Q: The target is a cold shock domain-containing protein from Actinocrinis: MSTTGTVKWFNGSKHYGFIAPDGGGRDVFVHRSALRHSGLAELQDGARVSFDLTQDAEHAFAANLVLLEAQADTKAPAETEAQAETGAHANV

The starting binder is a nanobody: EVQLVESGGGLVQAGESLRLSCAASGSISEFIFAGWYRQPPGKQREGVAAILLGIDIRYAESVKGRFAISKANAKNTVYLQMNSLRPEDTAVYYCKVIDSDDEYWGQGTQVTVSS

The predicted pose of the binder on its target:
């Protein structure tokens, strides 16, 4: 069955991130390939999502990801990739 | 265009070792995920070992302590060292790599372990 969760973070430049599943447990890896059928280029931190939870070599992966707020964000990340990126975020 | 080529498979006796290699062609500067999978005869493909983000290494329970995954970024190559091989390790082994753009699969290499 599909799983629901909240996006912890998504790196728009490297095209991957992690989701905190609603049921708890390990964070779920999401790559841009899971977003393509939904027409999404990236995810916002805190976004509510539905996805197929798969086990891929003992890692939890999201597949077929869909936003729970029935809205596709049409902002292309490449247009906002100016030097004003808050690059301090990923030091941890 | 990226292509993955597995090598290093073959026929060995139980208890012996093999080292599989998976070489990526083309310009891949960053592996986000690299993993090895196997498909035993008549069964579905299953994960064996993987590295996520260069630091999160995991193994299937059945291979822990016997197999080791590693990668050589300068060679765009992922390895699977398989020690203490058992007949149940017999399978076609595949590698998978995810970079920023896409995921890629190799065509597989046969490993056969006789008793």
């Amino acid at each position: 069955m599909s799983t629901t969760g909240t996006v912890k973070w998504f790196n728009g430049s490297k095209h991957y991130g992690f989701i905190a599943p609603d049921g708890g447990g390990r964070d779920v890896f999401v790559h841009r390939s899971a977003l393509r059928h939904s027409g999404l280029a990236e995810l916002q931190d805190g976004a509510r999502v539905s996805f197929d939870l798969t086990q891929d070599a003992e890692h939890a992966f999201a597949a077929n990801l869909v936003l729970l707020e029935a809205q596709a964000d049409t902002k292309a990340p490449a247009e906002t990739e100016a030097q004003a990126e808050t690059g301090a975020h990923a030091n941890v | 265009e990226v292509q993955l080529v597995e090598s290093g498979g073959g026929l060995v006796q139980a208890g012996e070792s093999l080292r599989l290699s998976c070489a990526a062609s083309g310009s891949i500067s960053e592996f986000i995920f690299a993993g090895w999978y196997r498909q035993p005869p008549g069964k579905q493909r299953e994960g064996v070992a993987a590295i996520l983000l260069g630091i999160d290494i995991r193994y299937a329970e059945s291979v822990k302590g016997r197999f080791a995954i590693s990668k050589a970024n300068a060679k765009n190559t992922v390895y699977l060292q398989m020690n203490s091989l058992r007949p149940e390790d017999t399978a076609v082994y595949y590698c998978k790599v995810i970079d920023s753009d896409d995921e890629y699969w190799g065509q597989g290499t046969q490993v056969t372990v006789s008793s």

How does it sit?

A: Structures and mutation effects alike are computed here, not measured. With each chain numbered sequentially, binder Ile32, Phe33, Leu52, Leu53 and Ile98 cover the target's exposed rings: Tyr16, Phe18, Phe29, His31, His59 and Phe61. Binder Glu30 forms a salt bridge with target Lys14, while binder Tyr37 and Lys96 hold target Asp56. This design is the first parent, and only an improvement replaces it.

Q: Could E103P boost predicted binding in the first round?

A: No, it is predicted to reduce binding. Binder Glu103, in CDR3, has no steady target contact, yet proline leaves no reliable pose. Lost contacts cannot explain this; proline may constrain the loop awkwardly.

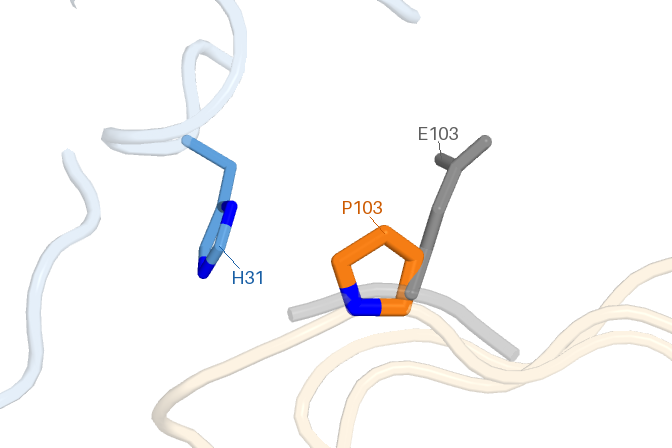
E103P near target His31, with the old side chain gray, the new one orange and target residues blue. The close-ups each come from a single predicted structure, whose polar contacts are dashed; the text counts only contacts that most of the models share.

Q: How would you classify the effect of E30Y?

A: Predicted binding is about unchanged, so the parent stays. In CDR1, tyrosine trades the salt bridge with target Lys14 for packing against it, and binder Arg58 gains contact with target Arg26. The charge pair seems replaceable.

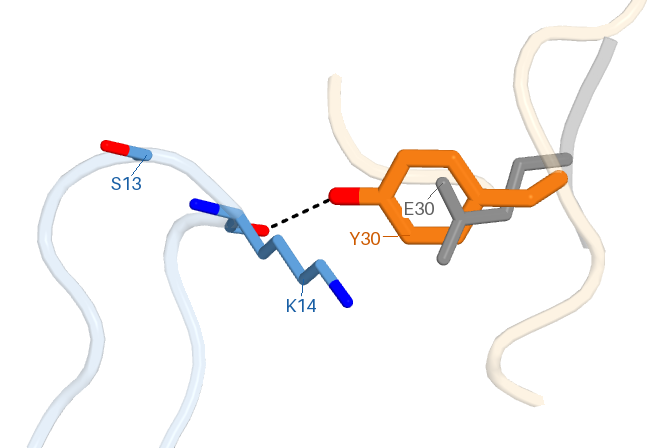
E30Y with target Ser13 and Lys14.

Q: Would I regret ordering R58Y/D102G?

A: Probably; predicted binding gets far worse, and the pose becomes uncertain. In the parent, CDR2's Arg58 lies against target Glu58 and His59 and hydrogen-bonds to the Glu58 backbone, despite the like charge of target Arg26 nearby. CDR3's Asp102 only grazes target His31 and Arg36. Either mutation could be responsible.

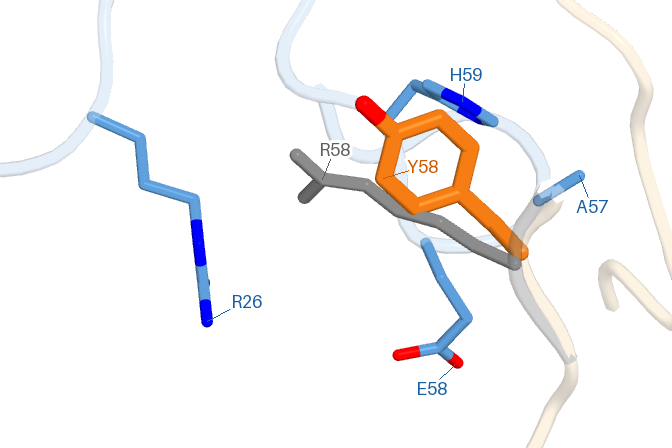
R58Y, laid onto the parent's pose, with target Arg26, Ala57, Glu58 and His59.

Q: Characterise the effect of S100E.

A: Unfavourable: modelled binding suffers. CDR3's Ser100 makes backbone hydrogen bonds to target His15 and His31. Glutamate gains a salt bridge with target Lys14 but drops the His15 bond, and binder Phe33 loses target His59. The new charge pair apparently cannot repay the disturbed fit.

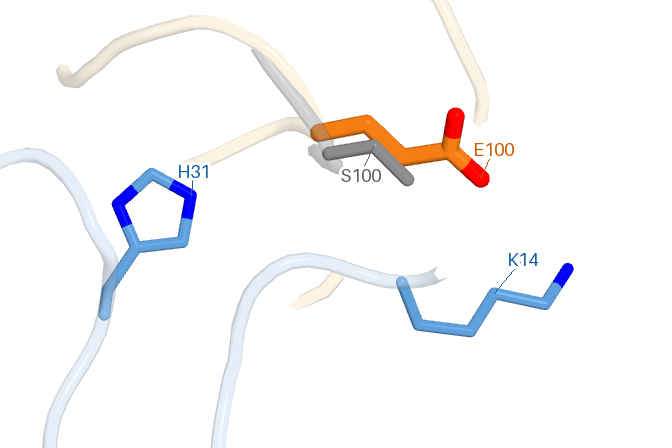
S100E with target Lys14 and His31.

Q: Could L53G strengthen modelled binding?

A: No, it is expected to weaken it. CDR2's Leu53 rests on target Tyr16 and Phe18, and with glycine no dependable pose emerges. Those rings probably need a nonpolar side chain covering them.

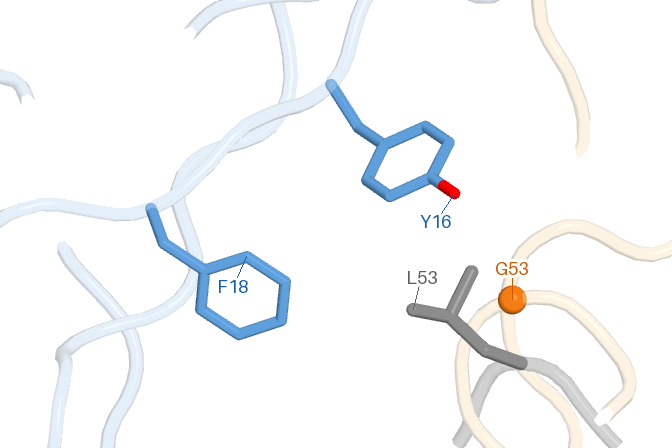
L53G with target Tyr16 and Phe18.

Q: Does F33L increase predicted binding, decrease it or leave it unchanged?

A: Predicted binding decreases. CDR1's Phe33 packs against target His59 and Phe61, whereas the leucine variant cannot be placed with confidence. Leucine is also hydrophobic, so the flat ring's shape may be what matters.

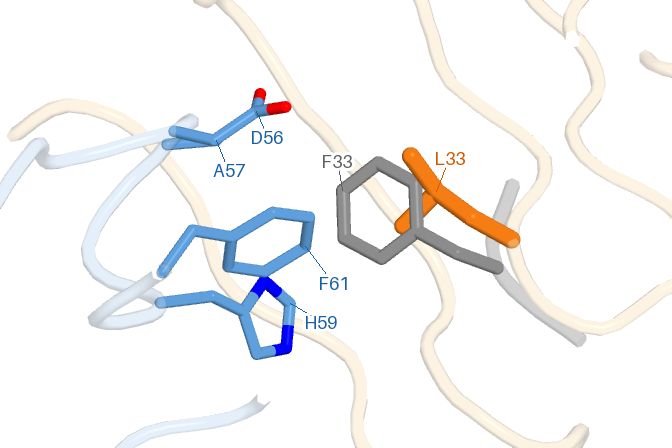
F33L with target Asp56, Ala57, His59 and Phe61.

Q: Is R58H/S100N an order I'd regret?

A: Probably; computed binding falls sharply, with no clear pose. Histidine lacks the reach of binder Arg58, which contacts target Glu58 and His59, and asparagine alters the stretch bonded to target His15 and His31. Their effects cannot be separated.

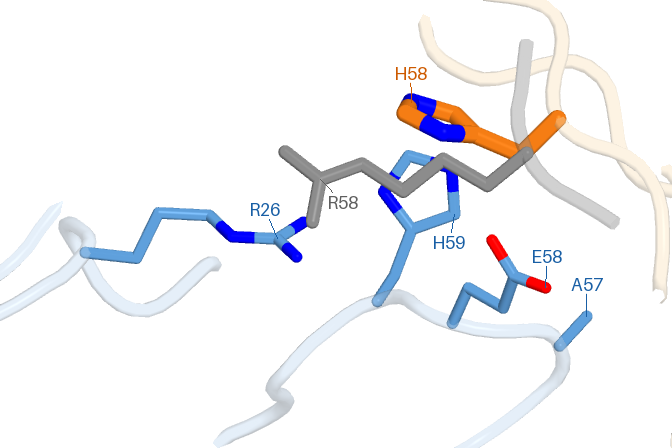
R58H with target Arg26, Ala57, Glu58 and His59.

Q: How would you characterise F33D/S100D?

A: Strongly unfavourable in the prediction, and the pose is unresolved. One aspartate replaces the ring lying against target His59 and Phe61; the other replaces the serine beside target His15 and His31. Burying charge is often costly, but neither mutation is isolated here.

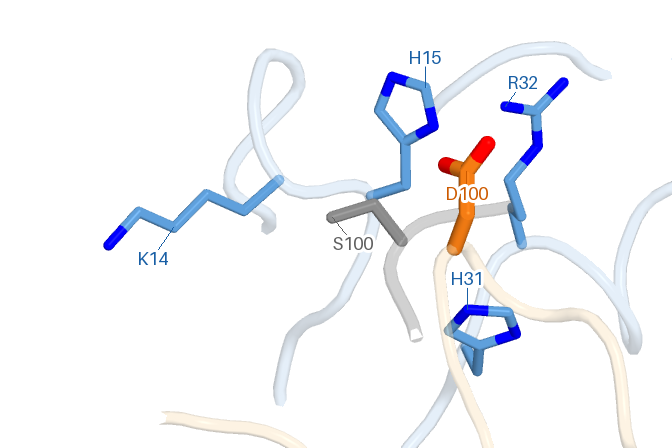
S100D, laid onto the parent's pose, with target Lys14, His15, His31 and Arg32.

Q: Could F31I boost computed binding?

A: Yes, it is predicted to, and this becomes the parent. Neither phenylalanine nor isoleucine at this CDR1 position touches the target steadily, so contacts don't explain the gain. An indirect effect on loop shape is possible.

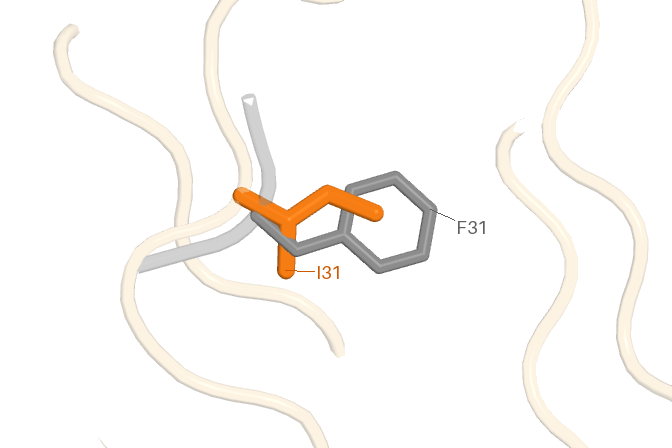
F31I, with no target residue close enough to be drawn.

Q: Classify the effect of S100E on this parent.

A: Predicted binding decreases. Binder Ser100 now leans on target Lys14 as well as bonding to His15 and His31. Glutamate keeps only the backbone bond to His31, suggesting again that a long, acidic side chain fits poorly.

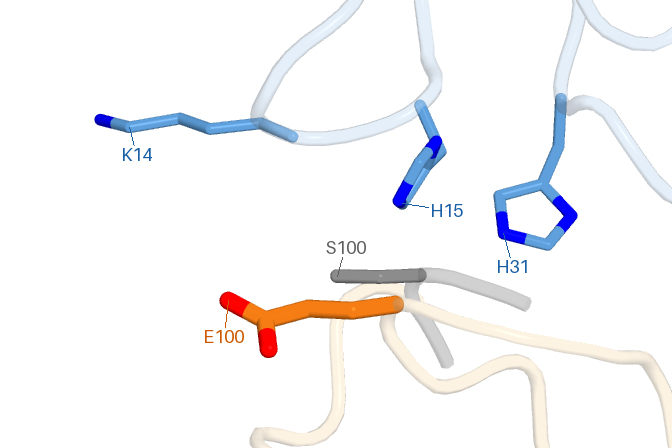
S100E, with the old binder laid onto the new pose, beside target Lys14, His15 and His31.

Q: Would I regret F33Y?

A: Probably; modelled binding gets worse. Tyrosine keeps target Phe61 and adds a hydrogen bond to the backbone of target Asp56, but loses His59. Binder Ser100 also loses its bond to target His15. Given the leucine result, this site seems to prefer a ring without a hydroxyl.

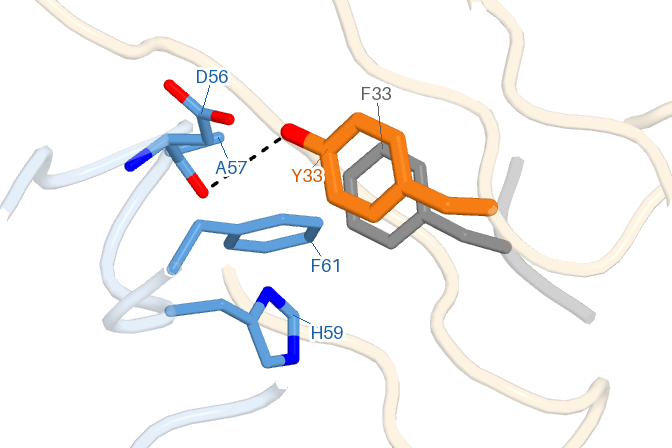
F33Y with target Asp56, Ala57, His59 and Phe61.

Q: Characterise the effect of D102L.

A: Unfavourable: predicted binding suffers. In this parent, binder Asp102 forms a salt bridge with Arg36 on the target's helix. Leucine finds no lasting contact, and the bond from binder Ser100 to target His15 disappears. The acid probably helps anchor CDR3.

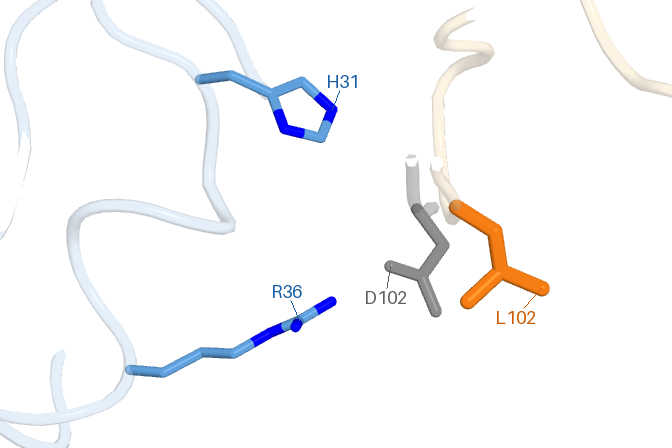
D102L with target His31 and Arg36.

Q: Could S100P tighten modelled binding?

A: Yes, it is expected to, and it is carried forward. Proline keeps the packing on target Lys14 and the backbone bond to His31, though not the one to His15. Binder Glu30 gains packing against Lys14 too. A compact, more nonpolar residue may suit this spot.

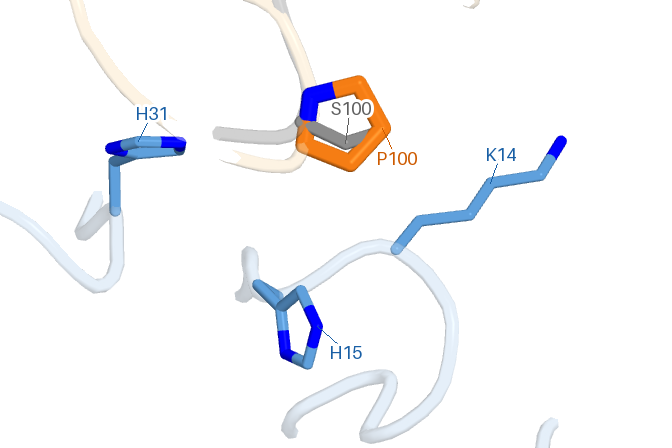
S100P with target Lys14, His15 and His31.

Q: How would you classify I32L/E103P?

A: Predicted binding increases, making this the parent. CDR1's Leu32 keeps target Tyr16 but gives up Phe29. Pro103 settles against target Ser33, which glutamate only brushed, and binder Asp101 gains a backbone hydrogen bond to target Arg32. Neither mutation can take sole credit. E103P alone hurt the starting design, so its effect may depend on the surrounding sequence.

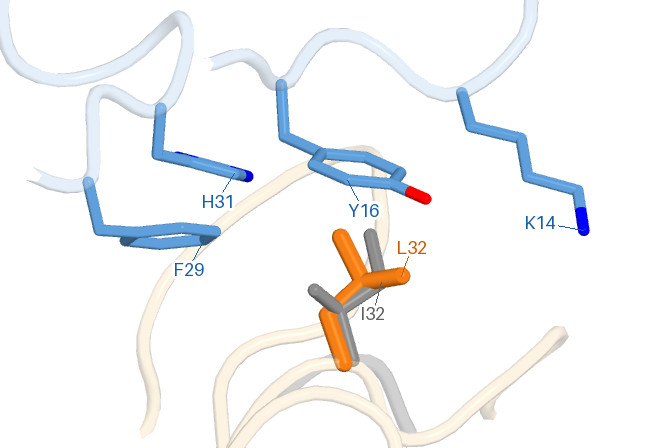
I32L with target Lys14, Tyr16, Phe29 and His31.

Q: Is D56N something I'd regret ordering?

A: Not really; predicted binding stays about level, and the parent is retained. In CDR2, asparagine preserves the backbone bond to target His59 and adds packing there. Binder Ala50 also bonds to His59, but binder Arg58 loses its bond to target Glu58. These shifts may cancel out.

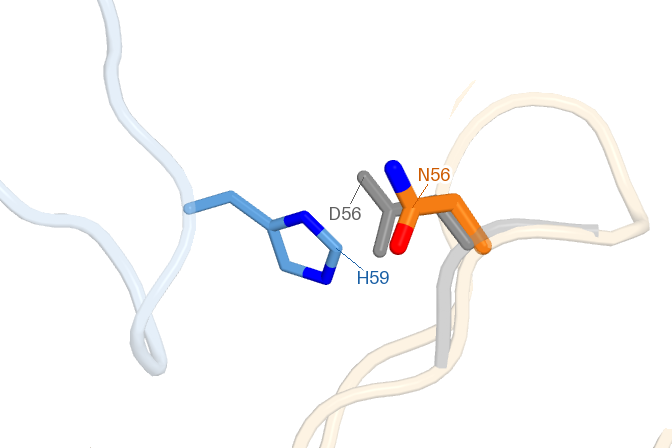
D56N, with the old binder laid onto the new pose, beside target His59.

Q: Characterise the effect of L53D/P100S.

A: Very unfavourable: modelled binding drops steeply. Binder Asp53 still touches target Tyr16 and hydrogen-bonds to it, but loses Phe18. Binder Ser100 keeps target Lys14 and His31 and gains a bond to the Lys14 backbone, but lacks the His15 bond that proline makes in this parent. Undoing an earlier gain and putting charge beside aromatic rings could both contribute.

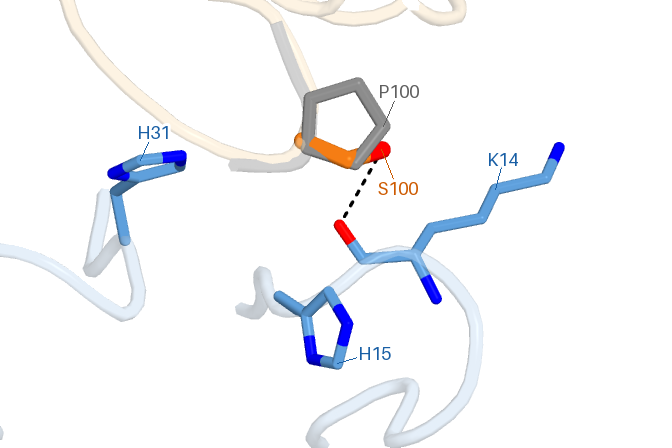
P100S with target Lys14, His15 and His31.

Q: Could P100T improve predicted binding?

A: No, computed binding stays about level, so proline remains. Threonine reproduces the packing on target Lys14 and the backbone bonds to His15 and His31, while binder Leu32 regains target Phe29. Proline's ring therefore seems unnecessary if another compact side chain fills the space.

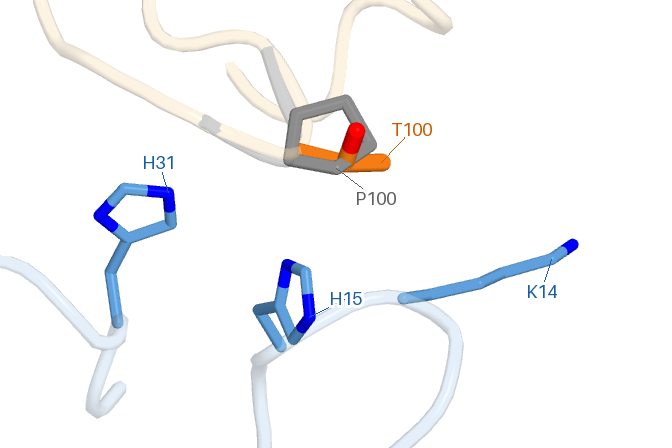
P100T with target Lys14, His15 and His31.

Q: Which design comes out best overall?

A: The one carrying F31I/I32L/S100P/E103P, which has a confidently modelled interface and far better predicted binding than the start: EVQLVESGGGLVQAGESLRLSCAASGSISEILFAGWYRQPPGKQREGVAAILLGIDIRYAESVKGRFAISKANAKNTVYLQMNSLRPEDTAVYYCKVIDPDDPYWGQGTQVTVSS

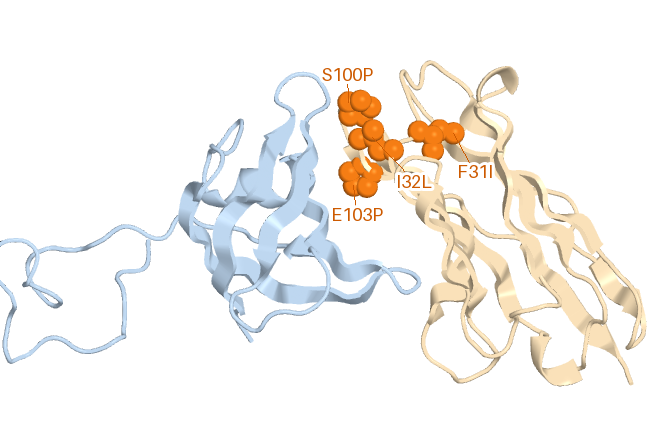
The final complex, with the target pale blue, the binder pale orange and the side chains that differ from the start as orange spheres.

Q: What does this target want from a binder?

A: The predictions favour nonpolar cover for its exposed rings: binder Phe33 against target His59 and Phe61, and Leu53 against Tyr16 and Phe18. Binder Leu32, Leu52 and Ile98 complete that cover, though none is varied alone.

Along CDR3, they favour compact proline or threonine at 100, with backbone bonds to target His15 and His31, and an acid at 102 facing target Arg36. Binder Asp101 pairs with target Arg32, while Tyr37 and Lys96 hold target Asp56, though these go untested. Isoleucine at binder 31 helps without steady contact, and Leu32 with Pro103 helps as a pair. Binder positions 30 and 56 tolerate tyrosine and asparagine, respectively.

The predictions disfavour replacing binder Phe33, stripping away Leu53's side chain, and placing glutamate at 100 or leucine at 102. Binder Arg58 is safest kept, although it is only changed alongside other mutations. A new salt bridge or hydrogen bond does not ensure a predicted gain when existing contacts are lost.